The starting design is a nanobody (VHH) modelled against a SWIB domain-containing protein from Verrucomicrobiota. It sits on a largely helical face of the target, making most of its contacts through CDR1 and CDR3.

Target sequence: MGEESSQTKTKRQPSAAFSKPVQPDEKLAAIIGHEPLPRTEITRKLWEYIRSHNLQDPAQKTFIKADDKLKEVFDGRDRVNMFEMTKLVFNHVSK

Starting design: QVQLQESGGGTVQPGGSLKLSCSAAPEYFVLFSRVGWFRQAPGQEREFVAGIRLRVPITYYADSVKGRFTISRDNAMNAVYLQMNSVKAEDTAVYYCAAVSLDKKGIKEEDFAYWGQGTQVTVSS

Predicted structure:
Amino acid sequence: MGEESSQTKTKRQPSAAFSKPVQPDEKLAAIIGHEPLPRTEITRKLWEYIRSHNLQDPAQKTFIKADDKLKEVFDGRDRVNMFEMTKLVFNHVSK
Amino acid sequence: QVQLQESGGGTVQPGGSLKLSCSAAPEYFVLFSRVGWFRQAPGQEREFVAGIRLRVPITYYADSVKGRFTISRDNAMNAVYLQMNSVKAEDTAVYYCAAVSLDKKGIKEEDFAYWGQGTQVTVSS
């Protein structure tokens, strides 16, 4: 009979690369701070910022409207879909 | 903590329909490349049911559910649905929502890093 502990250790966690802290650049750091963070923490802090600044488009809640700080991260774009936003944000971190 | 939340499970008669939902907070949902449904009946191995790519909604189905189940993404919400039609006794199982992180592109079970707690579907015979 196999031991319960080895079965409960199945790979249900994010990949090791996705869990490692990454360094925000200056543009992203203006929003979430300079501390290296795992990608899950970066998106969590980013969404805290989005909610607190009412940056979701109320007509299409999957779209994010850029304020001045987010516009730097969005490469000058005023409005992006949240999946595209995540791609843009991760261009502003270093391994 | 990343959490996938399943809902919509329950008891349904053979030939009936049930709709399962899988959601996550948007800050986590945007970290997924794919979402899928797996199921596990008592005494059986967990098996793939259906999957969807979130950016380009290409769908995948196990042969046992093709034509009966439909996986979809809500355009306005951070949710994925499994519409189960023409259900059979063999569909009785715990259904798990699972997600593949952005850095992976597969739909094999080993690619799924995030898992829900499961929701029971019982098809009464």

Residues are numbered sequentially along each chain, not by an antibody scheme. All structures and binding effects here are computed and would need confirming by experiment.

In CDR1, the binder's P26 and E27 lie against target W47, while F29 and V30 meet a nonpolar patch around target F83, and L31 sits among target F18, T40, T43 and F90. CDR2 reaches target F83 through L54. In CDR3, S101, L102 and D103 gather around target F18, with D103 also hydrogen bonding to target S15, and A113 and Y114 rest on target P14. Each candidate is one mutation of the baseline, the best design so far, which at first is the starting design.

The first candidate is L31S, at the CDR1 leucine that packs against target F18, T40, T43 and F90. Predicted binding is greatly diminished. The variant cannot be placed on the target with confidence. Serine is short and polar, so it probably leaves empty much of the space that leucine fills between the two phenylalanines and the threonines.

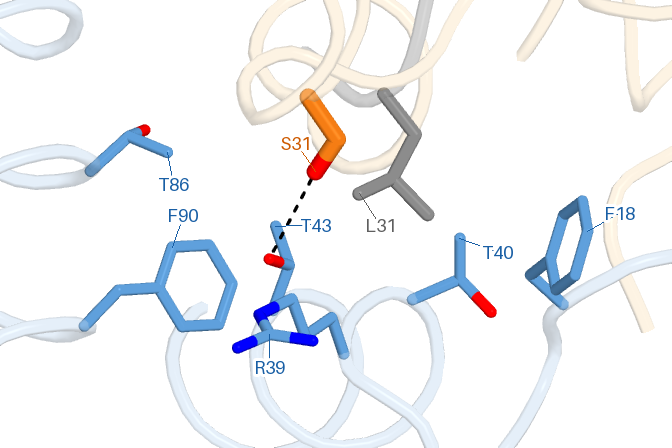
L31S among target F18, T40, T43 and F90, with the old side chain in gray, the new one in orange and the target's residues in blue. Dashes in these pictures mark polar contacts in a single prediction; some don't hold up in repeat predictions, and the text doesn't count them.

L31Y puts an aromatic ring in place of the same leucine and its contacts with target F18, T40, T43 and F90. Introducing it sharply decreases predicted affinity. Again no reliable pose emerges. Tyrosine offers plenty of nonpolar surface, but its long, flat side chain may be the wrong shape for this pocket.

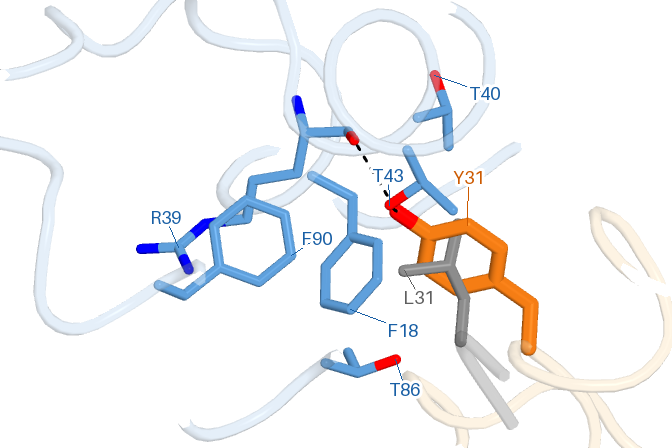
L31Y with target F18, T40, T43 and F90.

Y28P replaces a CDR1 tyrosine that only grazes target T40 and R44. Predicted binding goes down a long way, and the placement of the binder becomes uncertain. Such light contacts hardly explain the loss. Proline restricts the backbone and removes its amide hydrogen, so it may distort the loop that presents the binder's E27 and L31.

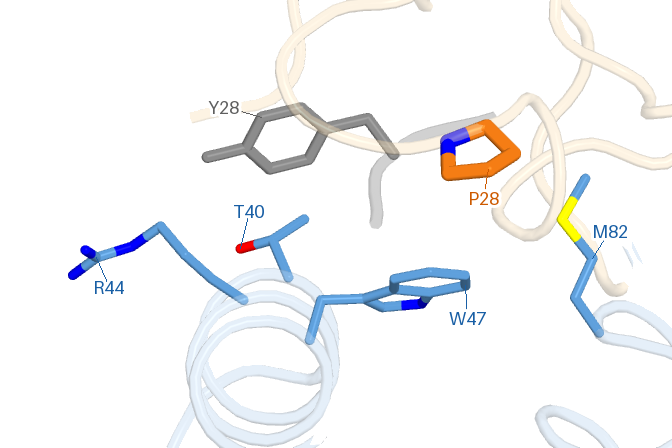
Y28P, laid onto the earlier design's pose, with target T40, R44, W47 and M82.

The next candidate, L102Q, changes a CDR3 leucine that lies against target F18. Binding is predicted to be diminished. There is no dependable pose to inspect, but a polar amide is probably a poorer partner for the phenylalanine ring than leucine's hydrocarbon tip.

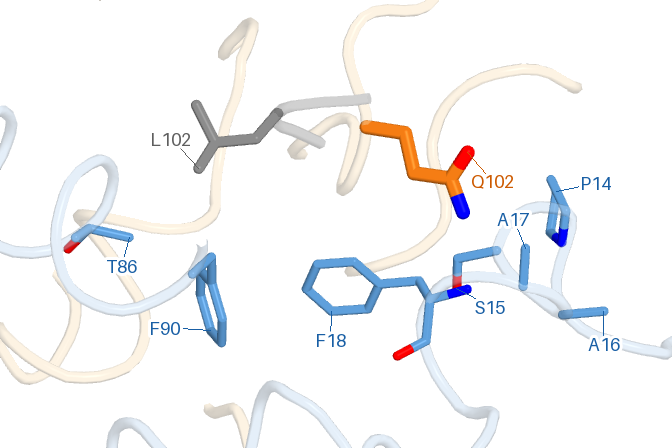
L102Q with target P14, S15, F18 and F90.

F32L shrinks a CDR1 residue that has no consistent contact with the target. It leaves predicted affinity about the same, and is not carried forward. The leucine brushes target F83, and the binder's F112 gains a backbone hydrogen bond to target R12. Neither brings a clear benefit, a reminder that extra contacts in a model need not make a better design.

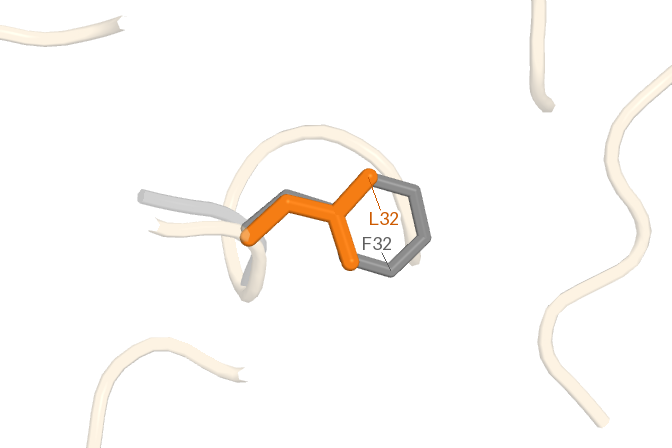
L32 replacing F32 (F32L), with no target residue close enough to be drawn.

L102R brings a positive charge to the CDR3 position where leucine covers target F18. Predicted binding goes down, and the model does not settle on a pose. Arginine can stack on aromatic rings, but its result resembles glutamine's, which suggests that this position prefers a nonpolar side chain.

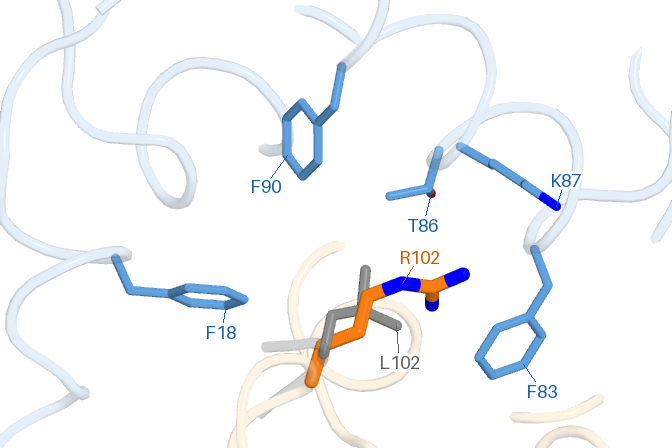
L102R with target F18, F83, T86, K87 and F90.

Here F29W is examined, enlarging the CDR1 ring that packs against target F83. Predicted binding is greatly enhanced, and this candidate becomes the baseline. The tryptophan itself touches target M82 and F83 only lightly, while the binder's framework residue N75 now meets F83. These contacts do not account for so large a gain. The bigger ring may help seat CDR1 and the neighbouring framework against the target.

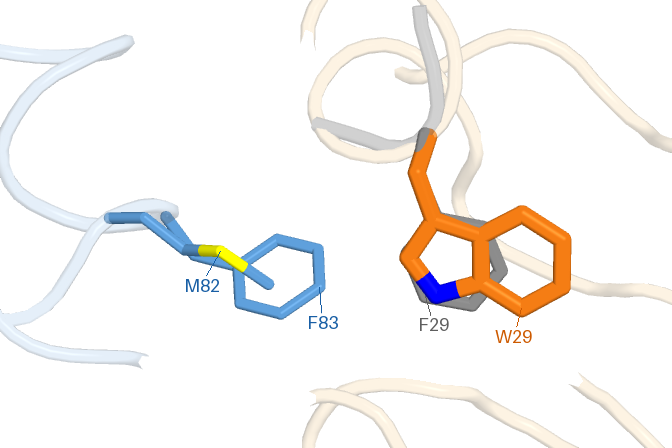
F29W with target M82 and F83.

V30S alters the next CDR1 residue, a valine that rests on target M82 in this baseline. Introducing it decreases predicted affinity. The serine keeps the M82 contact, hydrogen bonds to target W47 and makes a backbone hydrogen bond to target T86. Meanwhile, the binder's L102 leaves target F18 for T86. The new polar bonds apparently do not make up for losing valine's nonpolar shape and the packing on F18.

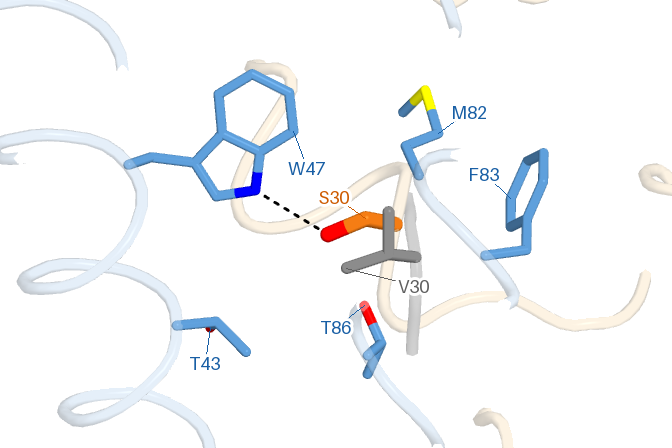
V30S with target W47, M82, F83 and T86.

L31W places the largest side chain where leucine meets target F18, T40, T43 and F90. Predicted binding drops steeply. The tryptophan packs against target F18, R39, T43, T86 and F90 and hydrogen bonds to T43, and the binder's Y28 settles on target T40. However, the binder's E27 loses its backbone hydrogen bond to target T43, its packing on W47 and its salt bridge with R51. The ring seems to fit only by pushing that part of CDR1 out of place.

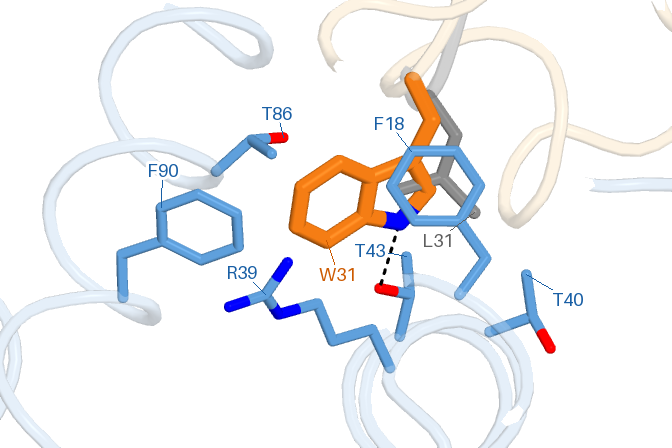
L31W with target F18, R39, T43, T86 and F90.

E27R reverses the charge of the CDR1 glutamate that packs against target T43, R44 and W47, bonds to T43 through its backbone and forms a salt bridge with R51. Predicted binding is greatly diminished. The arginine keeps the T43 and R44 contacts but loses W47 and the salt bridge. The pose shifts, bringing the binder's Y28, V30 and N75 onto target T40, W47 and M82 respectively. A positive charge beside target R44 and R51 probably turns attraction into repulsion.

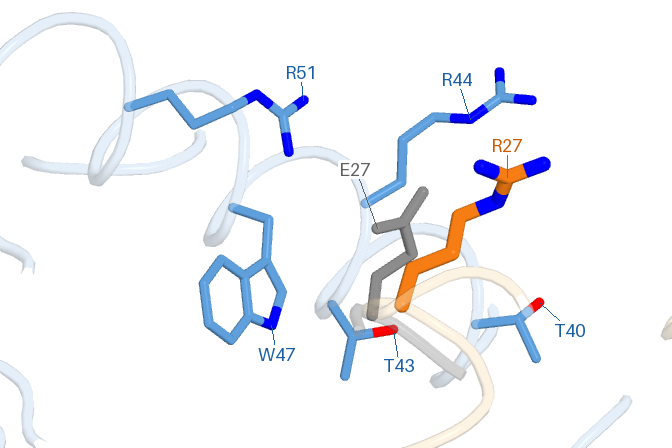
E27R with target T43, R44, W47 and R51.

L31A trims to a methyl group the leucine held by target F18, T40, T43 and F90. Introducing it decreases predicted affinity by a wide margin, and no trustworthy pose is found. Alanine adds neither polarity nor bulk, so the likely cause is an underfilled pocket, as with serine.

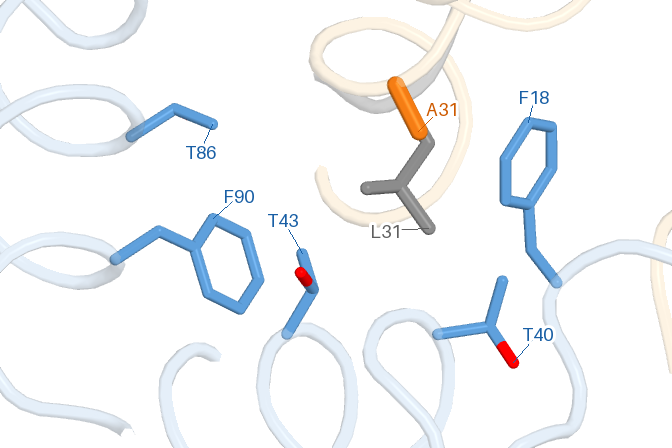
L31A with target F18, T40, T43 and F90.

Y114W enlarges the CDR3 aromatic that lies on target P14. Predicted binding goes up, and the mutation joins F29W in the baseline. In this model the tryptophan just reaches target F18, the binder's S101 regains the contact with F18 that it had in the starting design, and the binder's W115 packs against target R12. The broader ring may help settle CDR3 along this stretch of the target.

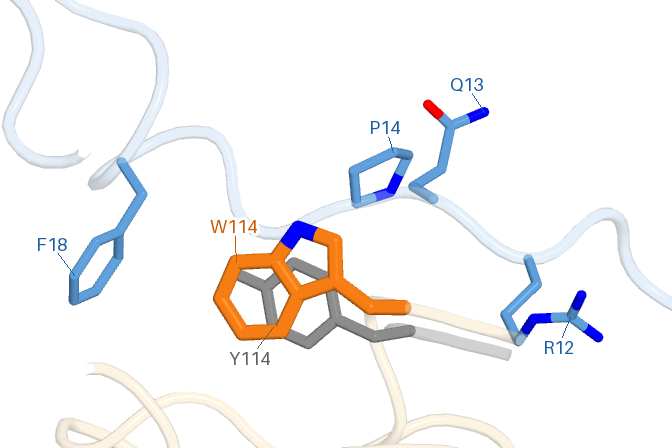
Y114W with target R12, Q13, P14 and F18.

L31Y is now examined on the baseline carrying both tryptophans, where leucine still contacts target F18, T40, T43 and F90. Predicted binding is greatly diminished. This time there is a pose to read. The tyrosine packs against target F18, T40, T43 and T86 and hydrogen bonds to T43, but misses F90. The binder's E27 loses its backbone bond to target T43, and its L102 comes off target F18. As with tryptophan, making room for a ring appears to cost contacts elsewhere.

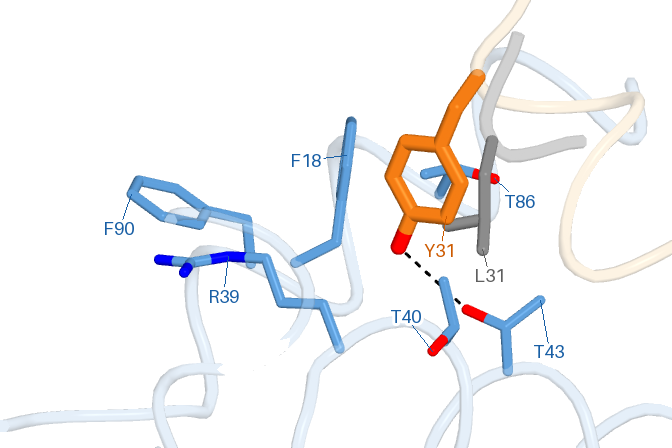
L31Y with target F18, T40, T43, T86 and F90.

V30L lengthens the CDR1 valine, which in the current baseline touches target W47 and M82. Introducing it strongly decreases predicted affinity. The leucine packs against target T43, M82 and M85 and makes a backbone hydrogen bond to T86, and the binder's Y28 meets target T40. The binder's E27, though, loses both target W47 and the salt bridge with R51. Together with the serine result, this suggests that valine's compact, branched shape matters as well as its nonpolar character.

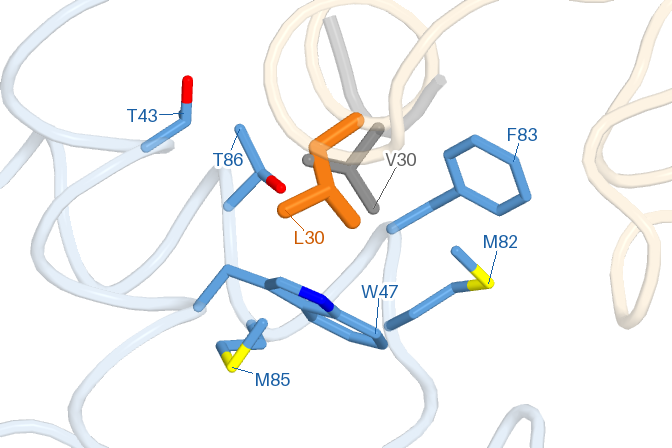
V30L with target T43, W47, M82, M85 and T86.

L31H tries a smaller, polar ring in the leucine's place among target F18, T40, T43 and F90. Predicted binding falls a long way, and the pose is uncertain. Histidine is closer to leucine in size than tyrosine or tryptophan is, but it is flat and carries nitrogens that need partners. The pocket seems to select for shape and chemistry together.

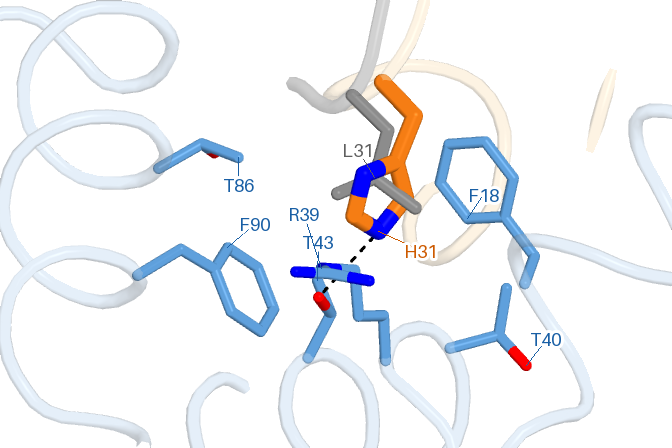
L31H with target F18, T40, T43 and F90.

Here L54I is examined, moving the branch point of the CDR2 side chain that packs against target F83. Predicted binding is enhanced, and the baseline takes on the mutation. Isoleucine touches the same target residue, so the contacts do not explain the gain. Branching closer to the backbone may give a snugger fit or a steadier loop.

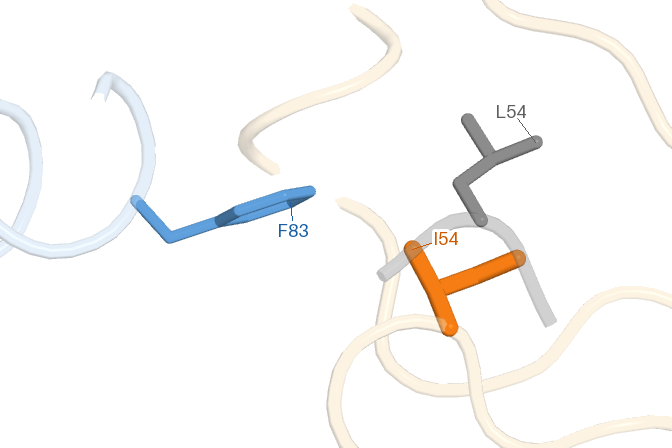
L54I with target F83.

W114Y restores the original CDR3 tyrosine in place of the tryptophan, which in this baseline rests on target P14. Introducing it decreases predicted affinity, so tryptophan stays. The tyrosine has no lasting contact with the target, and the binder's S101 loses target F18. This mirrors the forward mutation and supports the idea that the larger ring helps hold CDR3 in place.

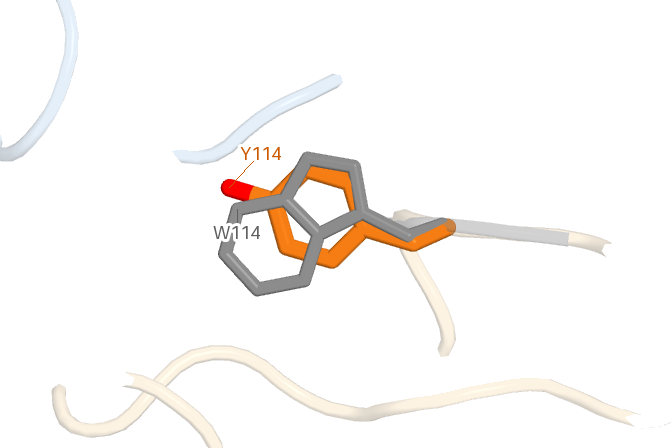
W114Y, with the old binder laid onto the new pose and no target residue close enough to be drawn.

The best design overall carries F29W, L54I and Y114W. It is predicted to bind far better than the starting design, and its interface is modelled with confidence.

Final design: QVQLQESGGGTVQPGGSLKLSCSAAPEYWVLFSRVGWFRQAPGQEREFVAGIRIRVPITYYADSVKGRFTISRDNAMNAVYLQMNSVKAEDTAVYYCAAVSLDKKGIKEEDFAWWGQGTQVTVSS

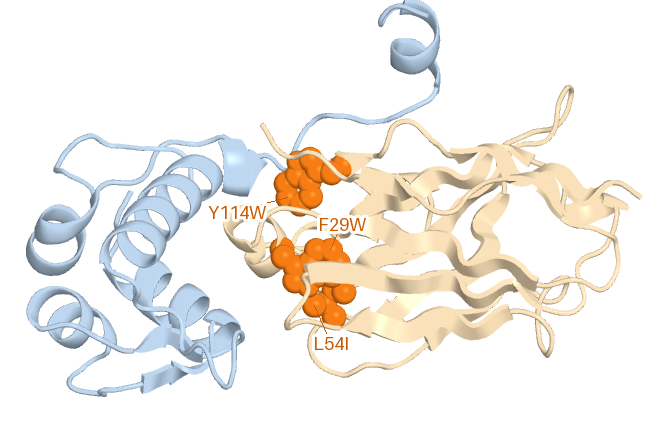
The whole final complex, with the target in pale blue, the binder in pale orange and the side chains that differ from the start as orange spheres.

The predictions favor a binder whose CDR1 fits this target closely. They call for leucine at position 31, in the pocket formed by target F18, T40, T43 and F90, and for a compact valine at position 30 against target M82 and T86. Glutamate at position 27 suits the basic patch, pairing with target R51 while packing on T43, R44 and W47.

Around this core, the models favor nonpolar cover for the target's exposed rings. Target F83 is met by the binder's W29 and I54, along with R55 and N75. Target F18 is met by the binder's S101, L102 and D103, the last also hydrogen bonding to target S15, and target P14 is best served by tryptophan at binder position 114.

The predictions argue against smaller or aromatic side chains at binder position 31, serine or leucine at 30, a positive charge at 27, proline at 28 and polar replacements at 102. A new hydrogen bond or a larger contact surface is unlikely to pay if it pulls the binder's E27 from its partners or its L102 off target F18.